Nanobody design against a CopY family transcriptional regulator

The binder covers a patch of helices, strands and loops on a CopY family transcriptional regulator from Bacillota, a surface that mixes hydrophobic side chains with polar and acidic ones. All structures and binding outcomes here are computed, not measured.

Target: MKRLPDAEFEIMKAVWKSQPPVSTNEIIAMLDSDKHWKPQTVLTLLVRLIERDFLTSEKVGRERTYTPLITEEMYLQSETEQFLGKHYNNSLVGLVNTLYKGGDISDEDIDDLKDWLSKRE

Starting nanobody: QVQLVESGGGLVQAGGSLRLSCTASGRNIIPPAMAWFRQAPGKERDRVSAINYEGNRIWYHDSVKGRFTISRDNAKNTVYLQMNSLKPEDTAVYYCAALVLLRGPGGSLDKYWGQGTQVTVSS

Modelled complex:
């Protein structure tokens, strides 16, 4: 599967930041900062995420709760690999160069990267 | 590429047991989620059970709770479905499904299906 649509990804982020199993109301409350989320839209997107096997759900009493089947780490690993492959021909140096030329990363950021790389030897 | 192969189906008397297995094969794969579905003749395919990578988040359809147990062996990329107290209404083709992370350059995260294994429960 290619990447999630943005709206579905926002819902998955809310679920991954929660303490699953998480209720529909808890998910909606975590999304209130966007101020444009309608509850019926959230419910529709939750159904889609279940169909994708990203979530499973269970009714506990009167509430429906949701549990993720995939971790954020596993999803982002796939997203990053696809992005690098599609746009940078799998060149990490190419990505870093684009960010550096754009002024989006500092010399301090480069030094931090060098330090991280030296520790992984 | 990625293949899912089910085994363990067959004919069993009501009240009996069967154990299904499904192995995901492929180069540089991690299956973060694995699941069992079933489809009786003329019916839609229904989700039966699902399990995450660590085996600590498990789901069962209400019709099988207490009778079926899902488990997995990540060293073999294999998921199991232990089916106890089988009923004639459990008769179906059982399908393995997996959400599979292909690691490496141009990696992907896709859902794959097995070819199915027949389970028949006689009264």
């Amino acid at each position: 599967m290619k990447r999630l649509p943005d709206a579905e990804f926002e819902i998955m982020k809310a679920v991954w930041k929660s303490q699953p199993p998480v209720s529909t109301n808890e998910i909606i409350a975590m999304l209130d900062s966007d101020k444009h989320w309608k509850p019926q839209t959230v419910l529709t997107l939750l159904v889609r995420l279940i169909e994708r096997d990203f979530l499973t759900s269970e009714k506990v009493g009167r509430e429906r709760t949701y549990t993720p089947l995939i971790t954020e780490e596993m999803y982002l690993q796939s997203e990053t690999e696809q992005f690098l492959g599609k746009h940078y021909n799998n060149s990490l140096v190419g990505l870093v160069n684009t960010l550096y030329k754009g002024g989006d990363i500092s010399d301090e950021d480069i030094d931090d990267l060098k330090d991280w790389l030296s520790k992984r030897e | 590429q990625v293949q899912l192969v089910e085994s363990g189906g067959g004919l069993v008397q009501a009240g009996g047991s069967l154990r299904l297995s499904c192995t995901a094969s492929g180069r540089n794969i991690i299956p973060p989620a694995m699941a069992w579905f079933r489809q009786a003749p003329g019916k839609e395919r229904d989700r039966v059970s699902a399990i995450n990578y660590e085996g600590n988040r498990i789901w069962y359809h209400d019709s099988v709770k207490g009778r079926f147990t899902i488990s997995r062996d990540n060293a073999k990329n294999t998921v199991y479905l232990q089916m106890n107290s089988l009923k004639p209404e459990d008769t179906a083709v059982y399908y393995c499904a997996a959400l599979v992370l292909l690691r490496g350059p141009g990696g992907s995260l896709d859902k794959y299906w097995g070819q199915g294994t027949q389970v028949t429960v006689s009264s």

Numbering runs sequentially along each chain, not by an antibody scheme. Each design applies swaps to the template, the best binder so far, which is initially the starting nanobody.

Design 1. With I30F and N52L, binding should weaken. In the template, I30 in CDR1 grazes target M74 and N52 in CDR2 rests against target L69. Both swaps add hydrophobic bulk, but the variant has no reliable placement, so neither can be singled out.

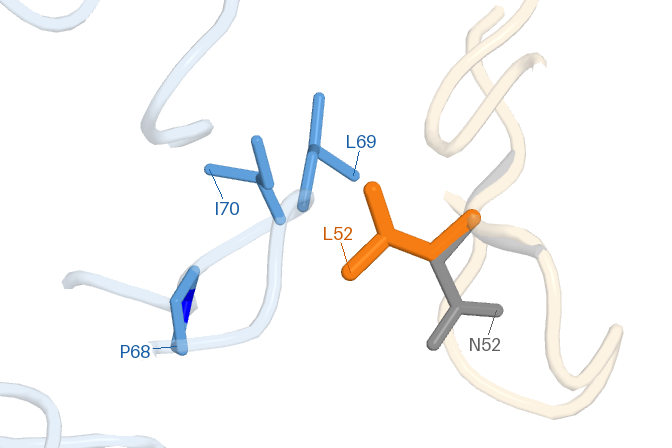
N52L, overlaid on the template's pose, near target P68, L69 and I70; in close-ups the old side chain is gray, the new one orange and the target's residues blue. The close-ups each come from a single predicted structure, whose polar contacts are dashed; the discussion ignores those that don't recur across predictions.

Design 2. For A33N with L102E, the prediction is a loss of affinity. A33 in CDR1 sits against target L69, and L102 in CDR3 brushes target E81. A polar amide beside leucine or an acid beside glutamate could each be costly, though the pose is too uncertain to tell.

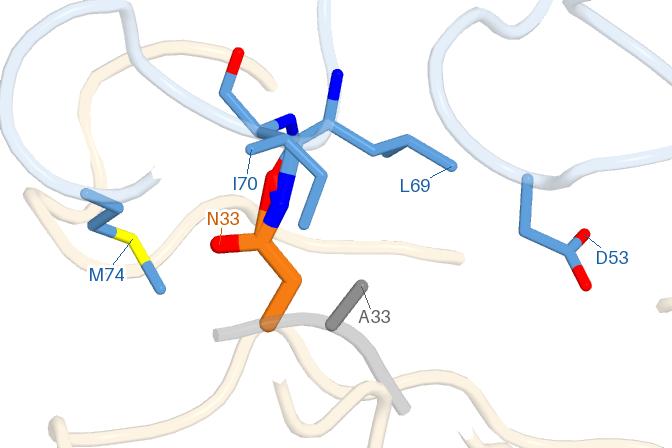
A33N with target D53, L69, I70 and M74.

Design 3. Introducing N52R is expected to lower binding. A long, charged side chain replaces the small amide against target L69, and no dependable pose emerges. Arginine appears unsuited to this position with the template's present neighbors.

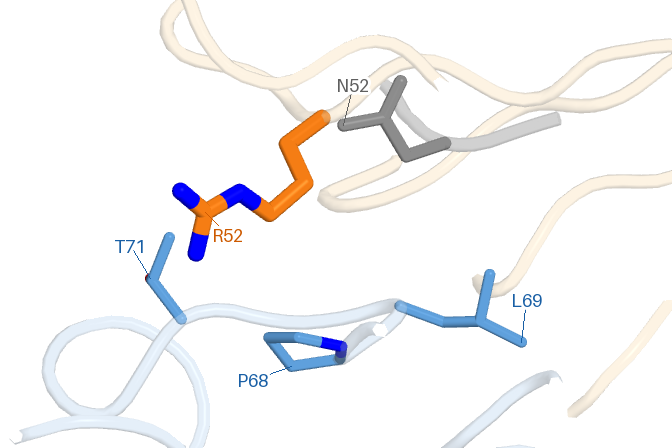
N52R with target P68, L69 and T71.

Design 4. The R57N, L99H, G106E variant is modelled to bind less readily than the template. R57 in CDR2 lies along target P20, T67 and P68. In CDR3, L99 contacts target F54 and I70, and the G106 backbone hydrogen-bonds to target N90. A more polar residue against F54 and I70 is one plausible cause, but the new contacts are unresolved.

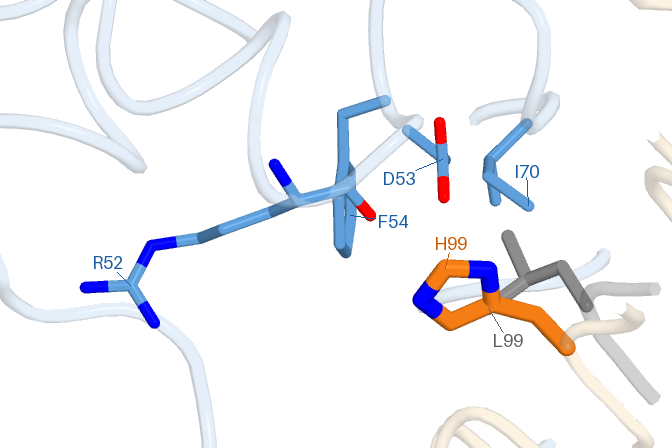
L99H with target R52, D53, F54 and I70.

Design 5. When L101G is applied, contact with the target should weaken. L101 in CDR3 leans on helical target S78. Glycine removes that side chain and adds flexibility, either of which may explain why the variant finds no settled pose.

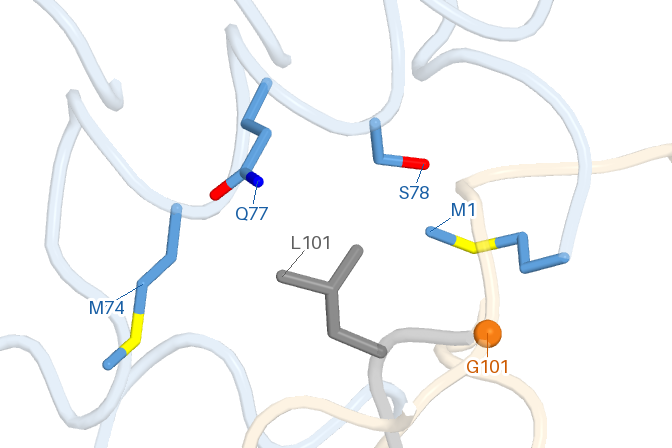
L101G, overlaid on the template's pose, near target M1, M74, Q77 and S78.

Design 6. K111R brings a predicted drop in affinity. K111 in CDR3 lies against target D53 and forms a salt bridge with it. Arginine keeps the charge, yet the placement becomes uncertain, suggesting that lysine's slimmer shape matters too.

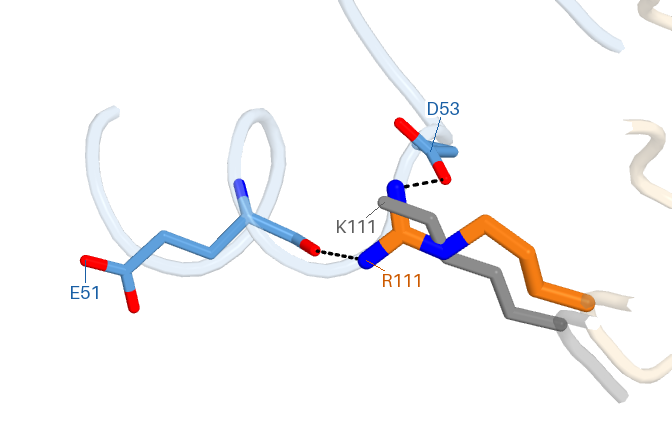
K111R with target E51 and D53.

Design 7. Introducing P32A and D110Y is expected to reduce binding. P32 in CDR1 nestles against target I70 and M74, while D110 in CDR3 touches target M1 and hydrogen-bonds to its backbone. Alanine offers less hydrophobic surface and tyrosine is much larger than aspartate, but without a trustworthy pose the cause stays open.

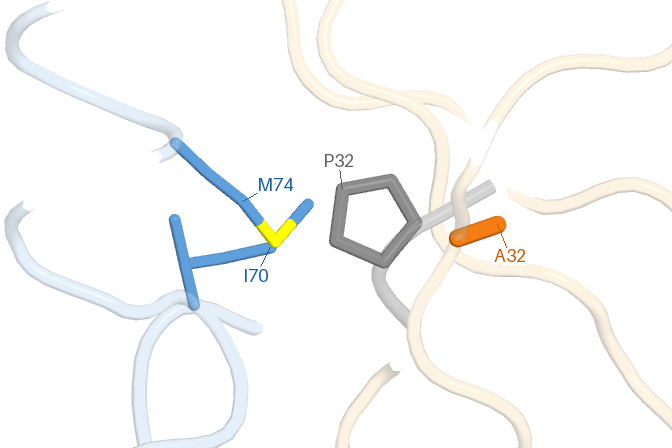
P32A with target I70 and M74.

Design 8. The G104N, D110S variant is computed to associate less readily. The G104 backbone in CDR3 hydrogen-bonds to target E81, and asparagine may restrict that loop's shape. Serine may be too short to replace D110 at target M1. The model cannot place this variant firmly, and the starting nanobody remains the template.

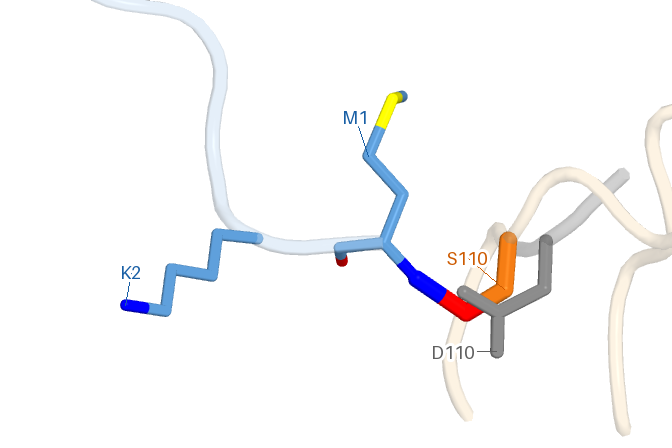
D110S with target M1 and K2.

Design 9. With A35M, N52R and L101W, binding should strengthen. A35 in CDR1 has no steady contact, whereas M35 reaches target D53. R52 keeps target L69 and adds T71. Where L101 meets only target S78, the broad ring of W101 spans Q77, S78 and E81 and hydrogen-bonds to E81. Binder A50 takes over from A33 at target L69, and binder R57 leaves target P20 and P68. Since N52R alone is predicted to hurt, the gain probably depends on one or both companion swaps. All three enter the template.

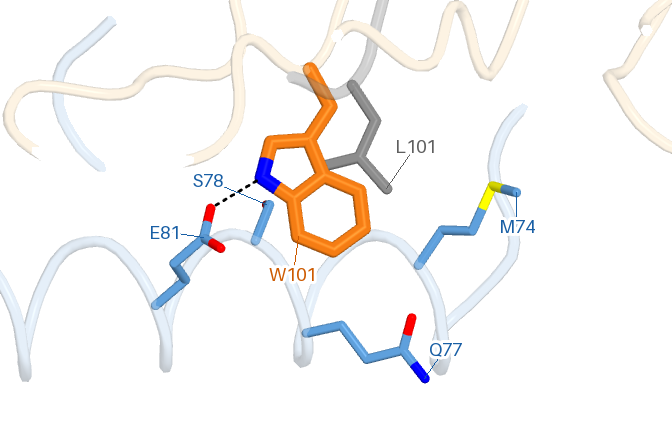
L101W with target M74, Q77, S78 and E81.

Design 10. For P32F with R57E, the prediction is a gain of affinity. F32 meets target I70 and M74 as proline does, and E57 keeps arginine's contact with target T67. The unchanged partners do not explain the gain, though an aromatic ring may cover that hydrophobic pair more fully. Both swaps carry forward.

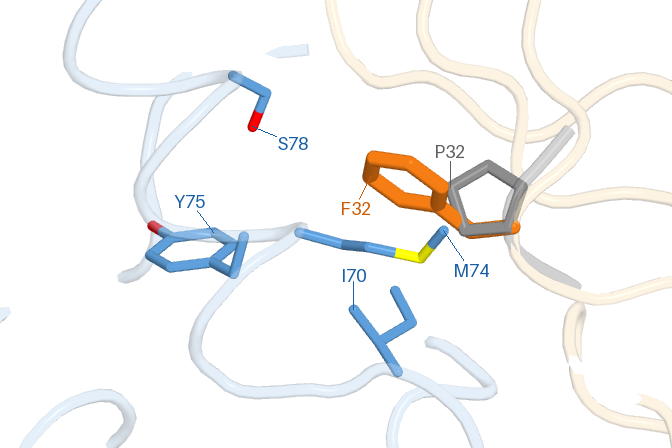
P32F with target I70, M74, Y75 and S78.

Design 11. Introducing E54R and L99D is expected to lower binding sharply. E54 in CDR2 only skims target T71 and M74, while L99 now contacts target D53, F54 and I70. No reliable pose results. An acid beside another acid and two hydrophobic residues is the likelier problem, although the swaps are not tested separately.

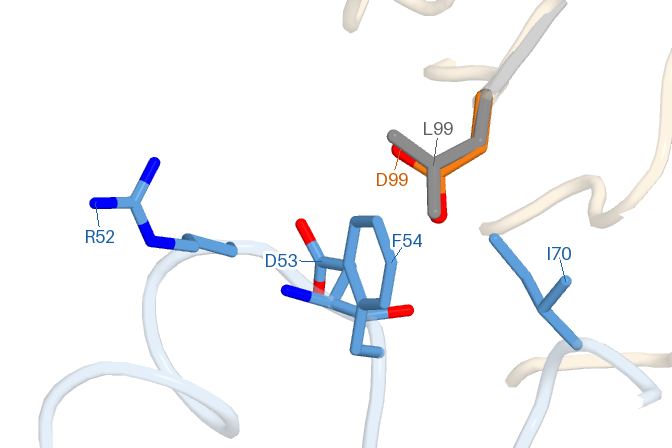
L99D, overlaid on the template's pose, near target R52, D53, F54 and I70.

Design 12. The D110F variant is modelled to bind far less readily than the template and cannot be placed with confidence. Phenylalanine's side chain cannot make aspartate's hydrogen bond to the target M1 backbone. Together with the tyrosine and serine variants, this suggests a specific need for aspartate's size and polarity.

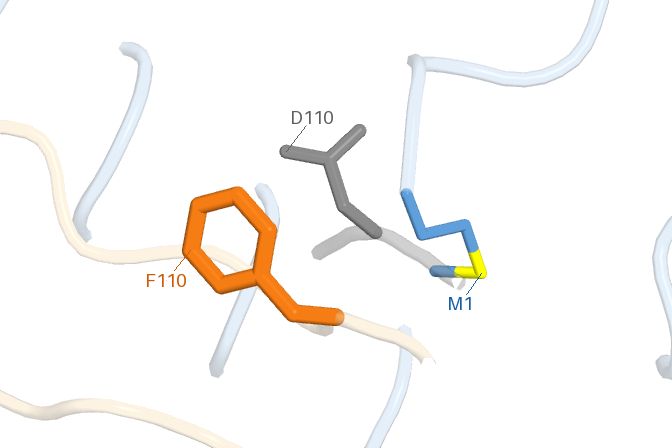
D110F with target M1.

Design 13. When F32R, R52K and L109H are applied, binding should weaken greatly. F32R puts a charge against target I70 and M74. R52 contacts target L69 and T71 and hydrogen-bonds to the P68 backbone, which lysine may not reproduce. L109 in CDR3 only lightly touches the target, including F54 and I70. With the pose unresolved, any of the three could be responsible.

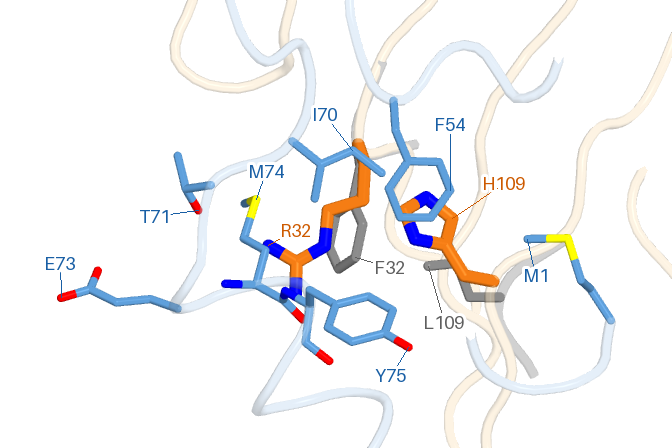
L109H and F32R, overlaid on the template's pose, near target M1, F54, I70, T71, E73, M74 and Y75.

Design 14. Y53P, E54F and R103F bring a large predicted loss of affinity. Proline removes the CDR2 ring lying on target M74, F54 adds binder bulk near target T71 and M74, and phenylalanine at 103 cannot keep the CDR3 salt bridge to target E81. No firm pose separates these effects, and design 10 remains the template.

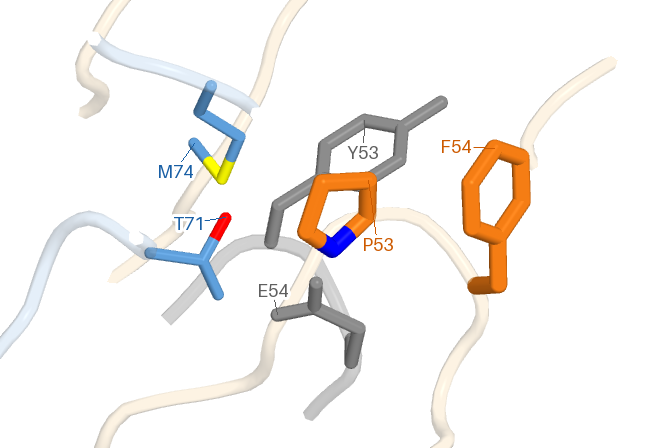
E54F and Y53P with target T71 and M74.

Design 15. Introducing E57Y is expected to raise binding. E57 contacts only target T67, while Y57 lies across T56, T67 and L69 and hydrogen-bonds to T56. A ring with a hydroxyl seems well matched to this partly polar, partly hydrophobic surface. Elsewhere, binder K111 gains a hydrogen bond to the target E51 backbone, binder R52 leaves target L69, and binder D62 comes near the like charge of target E58. The swap is kept.

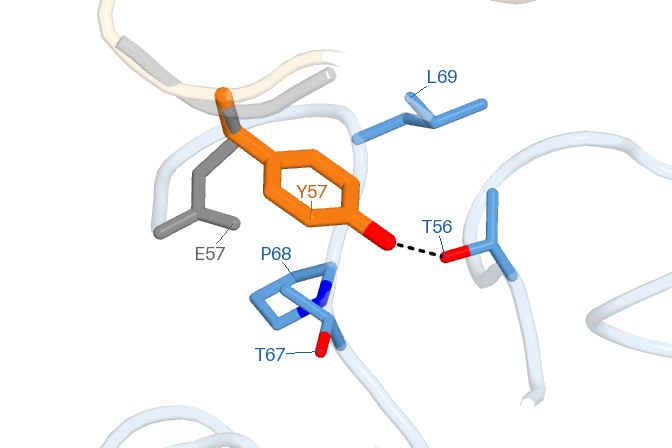
E57Y with target T56, T67, P68 and L69.

Design 15 is the best overall, carrying P32F, A35M, N52R, R57Y and L101W relative to the start. It has a confidently modelled interface and is predicted to bind far better than the starting nanobody.

Final nanobody: QVQLVESGGGLVQAGGSLRLSCTASGRNIIPFAMMWFRQAPGKERDRVSAIRYEGNYIWYHDSVKGRFTISRDNAKNTVYLQMNSLKPEDTAVYYCAALVWLRGPGGSLDKYWGQGTQVTVSS

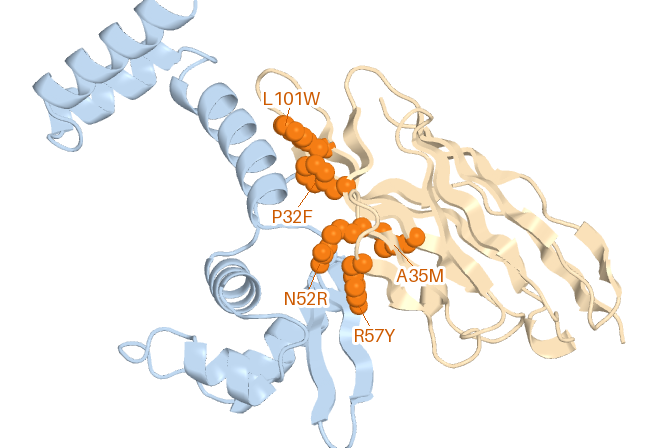
The final complex, with the target pale blue, the binder pale orange and side chains that differ from the start as orange spheres.

The predictions favor hydrophobic cover for target F54, L69, I70 and M74, supplied by binder F32, A50, Y53, Y57 and L99. They also favor aromatics that can hydrogen-bond: binder Y57 and W59 along the target T56 strand, and possibly W101 on the helix bearing Q77, S78 and E81. Target D53 pairs with binder R47 and K111, with M35 alongside, and target E58 pairs with binder K65. Binder D110 holds the target M1 backbone, and R52 is favored only in combination with other swaps.

Single swaps argue against glycine at binder position 101, phenylalanine at 110 and arginine at 111. Charged or polar residues at binder positions 32 and 99 also look best avoided, though that evidence comes only from combined swaps.